Scientist: How does a small protein cover a greasy stretch of helix while also satisfying the charged side chains and exposed loop backbone beside it? That is the problem at this site on the histidine kinase domain of YhcY, a sensor kinase from Bacillus subtilis.

The target sequence is: RLAQELHDSVNQMLFSVSLTAKAAKTLTKDENLQQMIDFIQNLSQDALAEMKALIWQLRPGGLEKGLAEAIKSYGALIGLKIIFTQKGCPVLTDEQEHMLWRVVQEALNNCKKHAGTDTAYVSLTASLCHAELDIIDHGAGFRYEAHAGLPSLGIKGMKERAEKAGAKFWIESALGTGTKLSIRLPLKS

The starting design, a 64-residue minibinder, is: MLEQLFDSFEQLFDQFDRAIDERGREVRAAGPRASRSERLRVADAAERLPRVRRVVRRARRRLL

Predicted structure:
């Protein structure tokens, strides 16, 4: 019930932002004003995407059915088809599972916003020494060396979160080839 | 129009603040029945919301 009220409020704002931006763009050909309108629209979309993520995070029982079900459920919420594969069954602490979840959530948000594709591939592979999570899209990609000024993609936050949990984090992306984001987490033996 | 947008964001953030507080009370009231994973998610939500609020407020200062 509370989640429904929040969802309705977020949807109302998304609709209002879209209408306002469209109307404002038809009133001017001034490029500086058009850039300001685009900035506001992108900022609003980013903030509202984060608010949707919060709605999911506040739901009772979100991770209790496991990481695979949470990832698929979140993908459905944001309109992204998830193809999930798993090899092995890693034993994760709750903190490790939460870290992987937060990174996947952010990676899927980036895929929805930037990749221009409907599908993301998520794989979880466990060995004796580590678990590796890969998030792959076959979308537009981005120039890796050009994203030094891309804190808006949350890459810094994802890396910091993974490293705090003792994991390694890396991204492979290029224009026209898509994006692969990988996390390697050591397993206790 | 721009001020109204930012005011609407503040109302939304206040609504989420209340929701996070209520969820936190539910999780605490459940005691041992609430999983550690659920406590982590609620605590994390309480830290996430202020970061989003600061980003939006920074943009308000830049534009207004």
């Amino acid at each position: 019930r509370l989640a429904q009220e929040l969802h309705d409020s977020v949807n109302q704002m998304l609709f209002s932002v879209s209408l306002t931006a469209k109307a404002a763009k038809t009133l001017t050909k001034d490029e500086n004003l058009q850039q300001m309108i685009d900035f506001i629209q992108n900022l609003s979309q980013d903030a509202l995407a984060e608010m949707k993520a919060l709605i999911w995070q506040l739901r009772p029982g979100g991770l209790e059915k496991g990481l695979a079900e949470a990832i698929k459920s979140y993908g459905a919420l944001i309109g992204l088809k998830i193809i999930f594969t798993q090899k092995g069954c890693p034993v994760l602490t709750d903190e490790q599972e939460h870290m992987l979840w937060r990174v996947v959530q952010e990676a899927l948000n980036n895929c929805k916003k930037h990749a221009g594709t409907d599908t993301a591939y998520v794989s979880l592979t466990a060995s004796l020494c580590h678990a590796e999570l890969d998030i792959i899209d076959h979308g537009a990609g981005f120039r890796y060396e050009a994203h030094a000024g891309l804190p808006s993609l949350g890459i810094k936050g994802m890396k910091e979160r993974a490293e705090k949990a003792g994991a390694k984090f890396w991204i492979e992306s290029a224009l026209g080839t898509g994006t692969k984001l990988s996390i390697r987490l050591p397993l206790k033996s | 129009m721009l001020e109204q947008l930012f005011d609407s964001f503040e109302q939304l953030f206040d609504q989420f603040d209340r929701a996070i507080d209520e969820r936190g009370r539910e999780v605490r009231a459940a005691g041992p029945r609430a999983s550690r994973s659920e406590r982590l998610r609620v605590a994390d939500a309480a830290e996430r919301l202020p970061r989003v609020r600061r980003v939006v407020r920074r943009a308000r200062r830049r534009l207004l």

Colleague: The binder lays two helices against that surface. All structures and outcomes here are computed, with each mutation's effect inferred from a predicted interface rather than measured. Each step is compared with the current lead, which at first is the starting design.

Scientist: With lysine in place of the binder's Arg48, can the variant out-bind the starting design?

Colleague: No, it is predicted to fall far short. From the second helix, arginine forms a salt bridge with target Glu50 and hydrogen bonds with Gln57 and Gln105. Lysine keeps that bridge and adds one to target Glu106, but loses the bonds to the glutamines. Positive charge alone seems a poor substitute for arginine's broad, hydrogen-bonding guanidinium group.

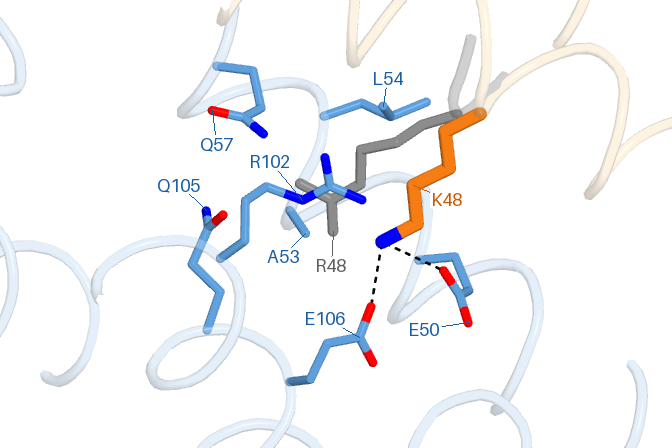
Lysine in place of Arg48 near target Glu50, Gln57, Gln105 and Glu106, with the old side chain gray, the new one orange and target residues blue. In every panel, a dashed line is a polar contact in that particular model; the text counts only contacts that most of the models share.

Scientist: Would glutamate in place of Arg28 make a stronger or a weaker candidate?

Colleague: Neither; predicted binding seems equivalent. This position in the binder's first helix has no lasting contact with the target in either version, which probably explains why it tolerates a reversed charge. Arginine stays.

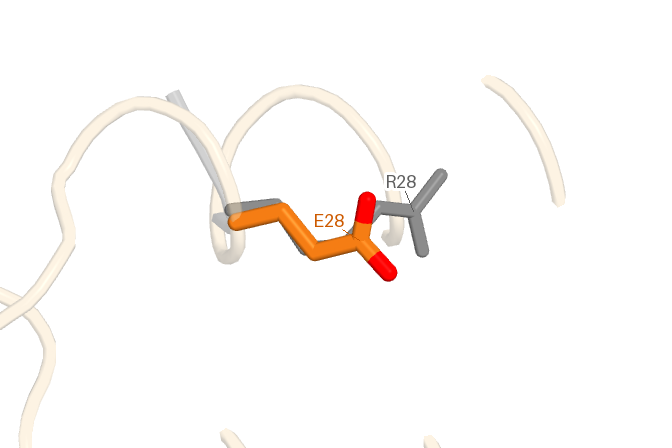
Glutamate in place of Arg28, with no target residue close enough to be drawn.

Scientist: Tell me whether methionine in place of Arg23 leaves the design binding better or worse.

Colleague: Much worse, by prediction. This first-helix arginine rests against target Leu58 and Pro60 and hydrogen-bonds to the backbone of Leu58. Methionine still touches Leu58, but it loses Pro60 and has no side-chain donor for that bond. Nonpolar contact is apparently not enough here.

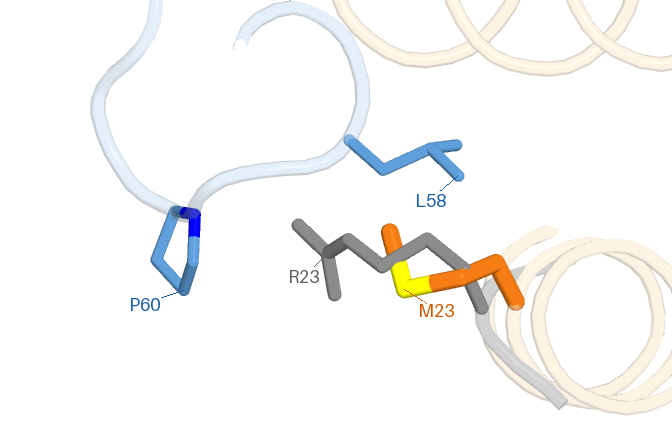
Methionine in place of Arg23, beside target Leu58 and Pro60.

Scientist: Can a variant with alanine in place of Arg48 out-bind the current lead?

Colleague: No, its predicted binding falls short. Alanine only grazes target Glu50, Leu54 and Arg102, giving up the salt bridge and the hydrogen bonds, which again suggests that arginine's polar network matters. The contacts do not explain why alanine costs less than lysine.

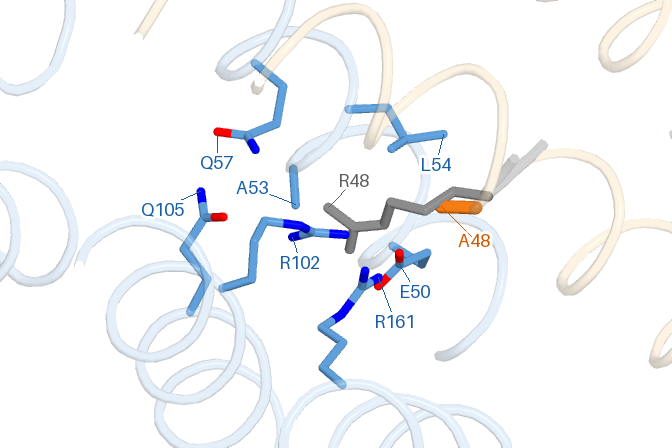
Alanine in place of Arg48, near target Glu50, Leu54, Gln57 and Arg102.

Scientist: Would histidine in place of Arg41 give a stronger or a weaker binder?

Colleague: Neither; the two are modelled as about equal. On the second helix, histidine keeps the backbone hydrogen bond to target Gln57 and the contacts with Leu63 and His98, and adds Trp56 and Gly62. Binder Ser37 and Glu38 gain hydrogen bonds to the target's loop backbone, while binder Arg23 and Leu40 lose touch with target Pro60 and Glu95, respectively. Gains and losses may cancel, and the mutation is not kept.

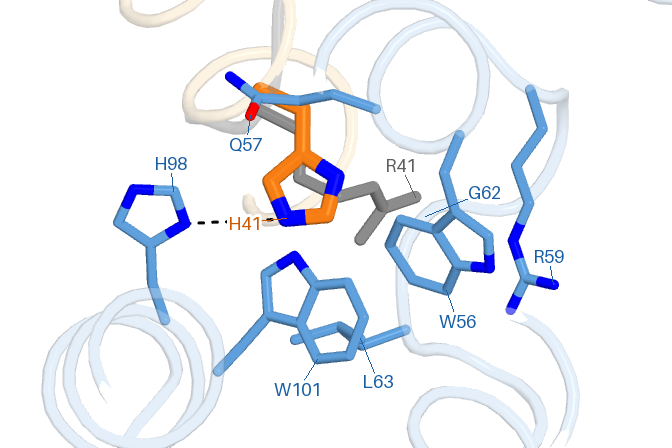
Histidine in place of Arg41, among target Trp56, Gln57, Gly62, Leu63 and His98.

Scientist: Is binding better or worse with methionine in place of Leu40?

Colleague: Neither; it looks about equal in the prediction. Both side chains reach from the binder's second helix to target Asp94, Glu95 and His98. One medium-sized nonpolar residue seems to serve as well as the other, so leucine remains.

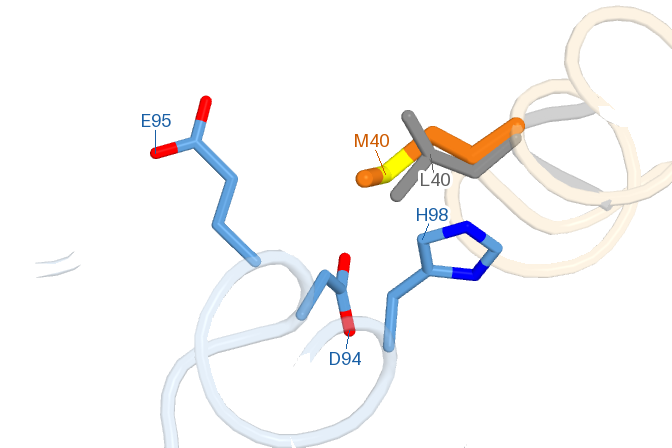
Methionine in place of Leu40, beside target Asp94, Glu95 and His98.

Scientist: Can the design with alanine in place of Glu38 beat the current lead?

Colleague: No, the computed result is a tie. This second-helix glutamate sits near target Glu64, and alanine removes that pairing of like charges without making a steady contact of its own. Binder Met1 also loses contact with target Thr20. Any relief of repulsion seems too small to matter.

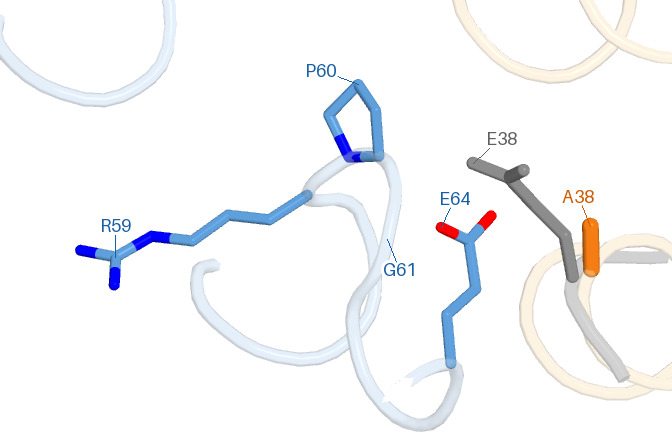
Alanine in place of Glu38, near target Pro60, Gly61 and Glu64.

Scientist: Would leucine in place of Gln15 strengthen or weaken the candidate?

Colleague: Neither, going by the prediction. Glutamine, on the first helix, lies against target Leu6 and hydrogen-bonds to Ser9. Leucine keeps Leu6 and exchanges the bond for contact with target Glu5, apparently an even trade.

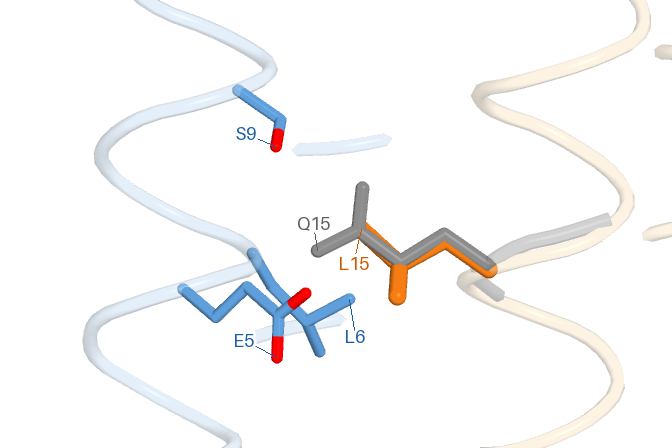
Leucine in place of Gln15, beside target Glu5, Leu6 and Ser9.

Scientist: Tell me whether tyrosine in place of Leu40 makes binding better or worse.

Colleague: Worse, as modelled. Tyrosine retains target His98 but loses Asp94 and Glu95. Binder Arg36 also loses its contact with target Asp94 and its salt bridge to Glu95. The larger ring may fit awkwardly in these particular surroundings.

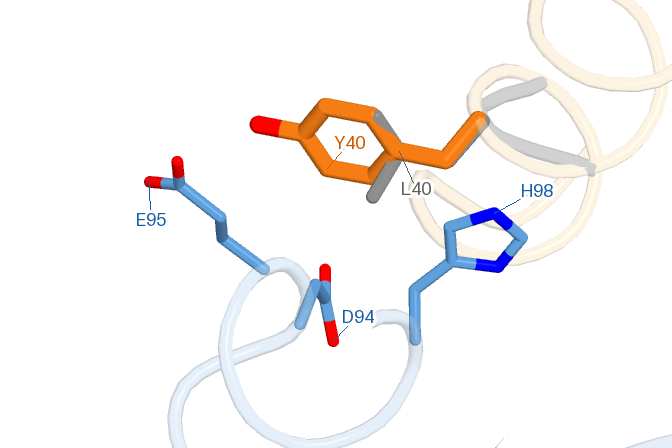
Tyrosine in place of Leu40, with target Asp94, Glu95 and His98.

Scientist: With alanine in place of Val55, can the variant out-bind the current lead?

Colleague: No, it is expected to tie. Either residue, on the binder's second helix, only brushes target Leu43, so trimming the side chain probably removes little of value. The starting design is still the current lead.

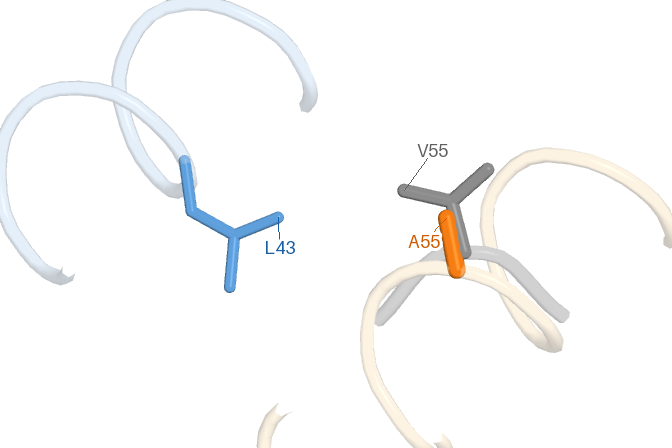
Alanine in place of Val55, near target Leu43.

Scientist: Would glutamate in place of Arg23 make a stronger or a weaker binder?

Colleague: Far weaker, the prediction suggests. Like methionine, glutamate touches target Leu58 but loses Pro60 and the backbone hydrogen bond. Binder Gln15, Leu40 and Arg41 shed contacts too. A carboxylate cannot donate to a backbone carbonyl, so both replacements point to a need for a long hydrogen-bond donor.

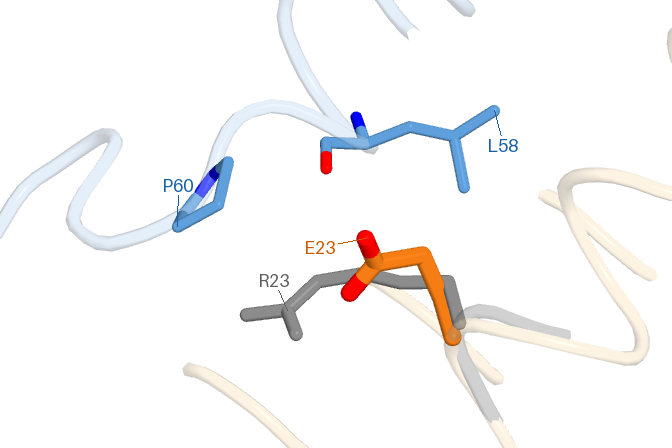
Glutamate in place of Arg23, beside target Leu58 and Pro60.

Scientist: Does leucine in place of Arg41 leave binding better or worse?

Colleague: Better, by prediction, and this variant becomes the current lead. Leucine keeps the backbone hydrogen bond to target Gln57 and settles against Trp56 and Gly62 instead of Leu63 and His98. Binder Ser35 now meets target Glu64, while binder Ser37 and Glu38 hydrogen-bond to the backbone of target Leu63 and Gly61, respectively, though some packing is lost elsewhere. A compact nonpolar side chain may let the target's loop sit more snugly. Histidine brings the same new bonds without a gain, however, so they cannot be the whole explanation.

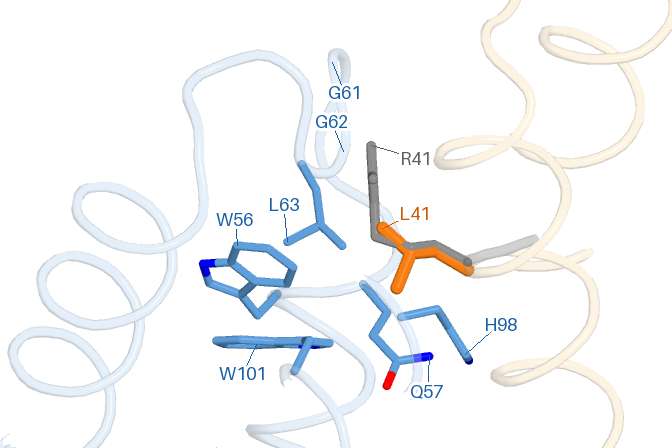
Leucine in place of Arg41, among target Trp56, Gln57, Gly61, Gly62 and Leu63.

Scientist: With binder Leu41 carried forward, can histidine in place of Arg36 improve on the current lead?

Colleague: No, predicted binding is level. At the start of the second helix, histidine keeps the contact with target Asp94 and replaces the salt bridge to Glu95 with a hydrogen bond. That seems an adequate substitute, but with no advantage it is not adopted.

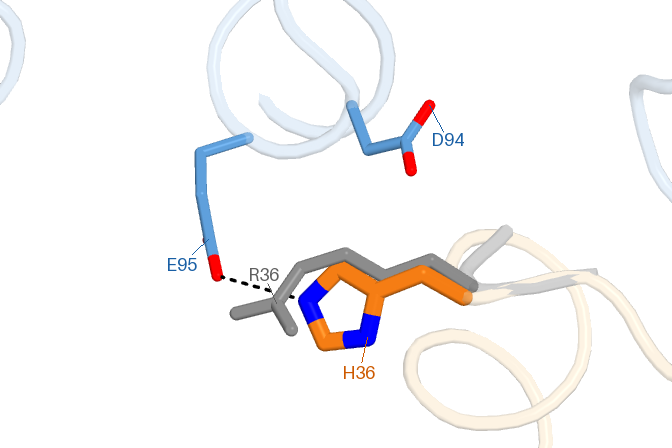
Histidine in place of Arg36, beside target Asp94 and Glu95.

Scientist: Would a variant with leucine in place of Asp44 be stronger or weaker?

Colleague: Much weaker, it seems from the prediction. This second-helix aspartate hydrogen-bonds to target Gln57, lies against His98 and forms a salt bridge with Arg102. The leucine variant cannot be placed reliably on the target, so its contacts are unknown. Leucine's side chain can make neither polar interaction, which is a likely cause.

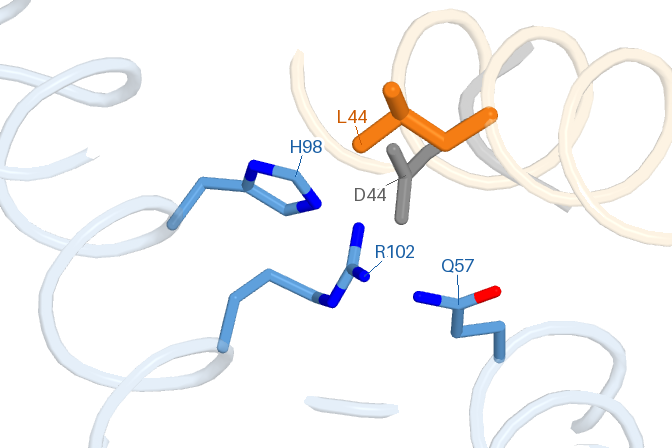
Leucine in place of Asp44, with target Gln57, His98 and Arg102.

Scientist: Tell me whether glutamate in place of Arg36 binds better or worse than the current lead.

Colleague: Neither; computed binding looks about equal. Glutamate still touches target Asp94, but the salt bridge to Glu95 is gone. Since even a reversed charge is tolerated beside these acids, that bridge probably contributes little. Arginine is retained.

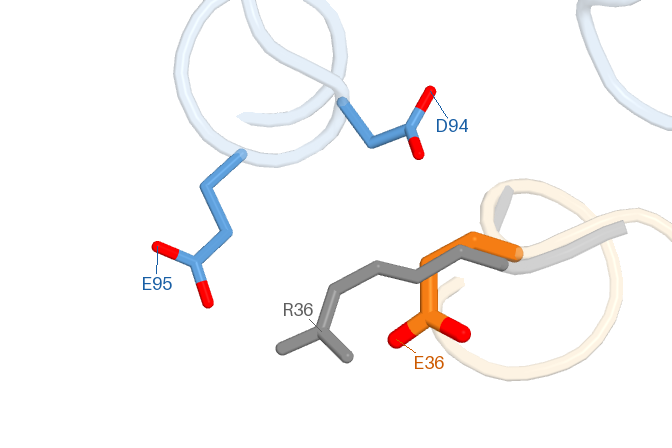
Glutamate in place of Arg36, beside target Asp94 and Glu95.

Scientist: Can a variant with isoleucine in place of Phe16 out-bind the current lead?

Colleague: Yes, it is predicted to, and it takes over as the current lead. Phenylalanine, on the first helix, sits among target Leu6, Val10, Met51, Leu54 and Ile55. Isoleucine keeps only Leu6, Met51 and Ile55, but the surrounding packing shifts. Binder Phe9, Leu41 and Ala45 pick up target Met51, Leu63 and Leu54, respectively, while binder Ala19, Leu41 and Leu49 release target Leu2, Trp56 and Met51. The smaller, branched side chain may let the helices seat more comfortably, even though it touches less itself.

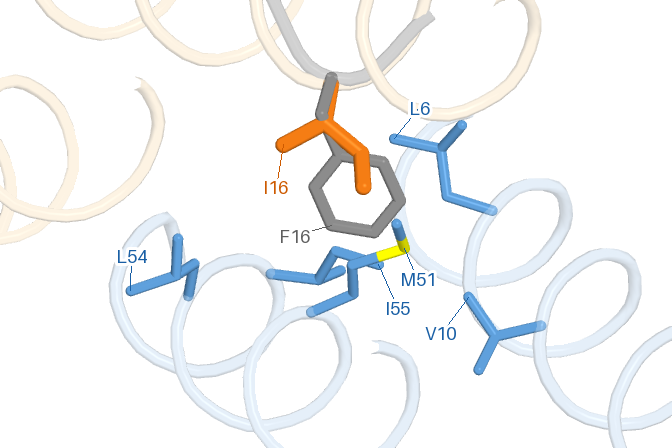
Isoleucine in place of Phe16, among target Leu6, Val10, Met51, Leu54 and Ile55.

Scientist: Now that the binder carries Ile16 and Leu41, would tyrosine in place of Leu40 make it stronger or weaker?

Colleague: Neither; this time it is modelled as equivalent, and leucine stays. Tyrosine again keeps target His98 and loses Asp94. Here binder Arg36 moves its salt bridge from target Glu95 to Asp94, and binder Ser37 gains a hydrogen bond to target Glu64, although binder Asp44 loses some packing. Those new bonds may offset the cost, so a mutation's effect can depend on the rest of the design.

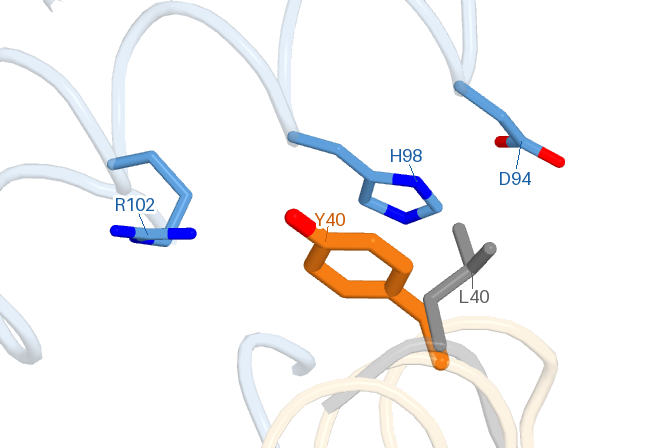
Tyrosine in place of Leu40, with target Asp94, His98 and Arg102.

Scientist: Is binding better or worse with leucine in place of Arg48?

Colleague: Far worse, by prediction, with no trustworthy bound arrangement from which to read new contacts. Leucine cannot reproduce arginine's salt bridge to target Glu50 or its hydrogen bonds to Gln57 and Gln105. Those hydrogen bonds are also missing with lysine and alanine, making them a plausible common cause.

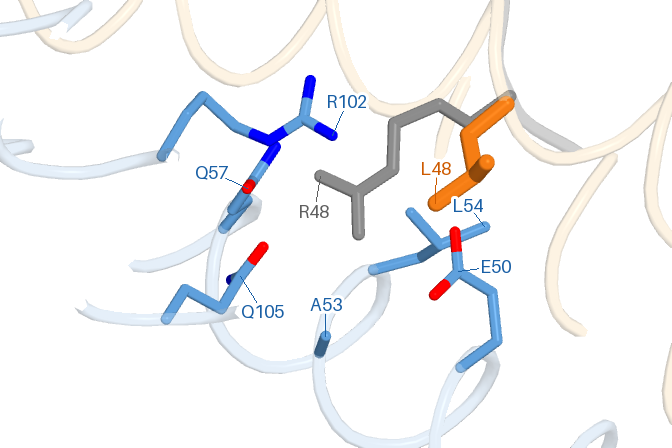
Leucine in place of Arg48, laid onto the earlier design's pose near target Glu50, Leu54, Gln57 and Gln105.

Scientist: Which design comes out best overall?

Colleague: The one with isoleucine in place of Phe16 and leucine in place of Arg41. It is predicted to bind better than the starting design, and its interface is modelled with confidence.

Its sequence is: MLEQLFDSFEQLFDQIDRAIDERGREVRAAGPRASRSERLLVADAAERLPRVRRVVRRARRRLL

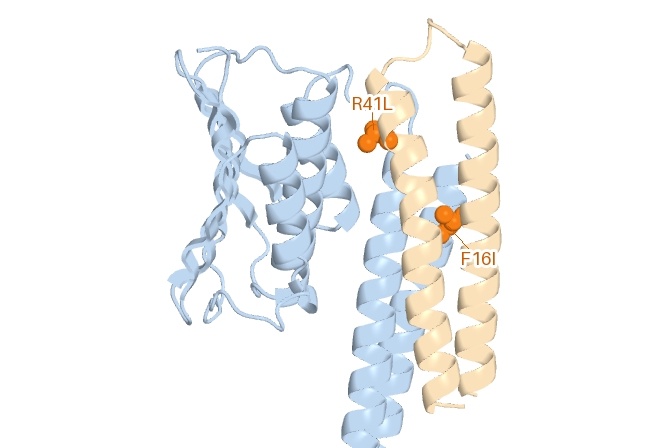
The whole final complex, with the target pale blue, the binder pale orange and the changed side chains, Ile16 and Leu41, as orange spheres.

Scientist: So what does this target want from a binder?

Colleague: The predictions favor a nonpolar face bordered by specific polar anchors. Binder Phe9, Leu12 and Ile16 cover the patch around target Leu6, Met13, Met51 and Ile55, though of these only position 16 is varied here. The anchors are binder Arg23, donating to the backbone of target Leu58 and Arg59; binder Asp44, pairing with target Gln57 and Arg102; and binder Arg48, linking target Glu50, Gln57 and Gln105.

They also favor compact aliphatic side chains at binder positions 16 and 41, with isoleucine preferred to phenylalanine at the first and leucine to arginine at the second. Position 40 accepts leucine or methionine, while tyrosine is at best neutral. Binder positions 15, 28, 36, 38 and 55 tolerate the substitutions tried, without benefit. For predicted binding, the thing to avoid is stripping the anchors of their hydrogen bonds, whether with a nonpolar residue, a reversed charge or a swap as mild as lysine for arginine.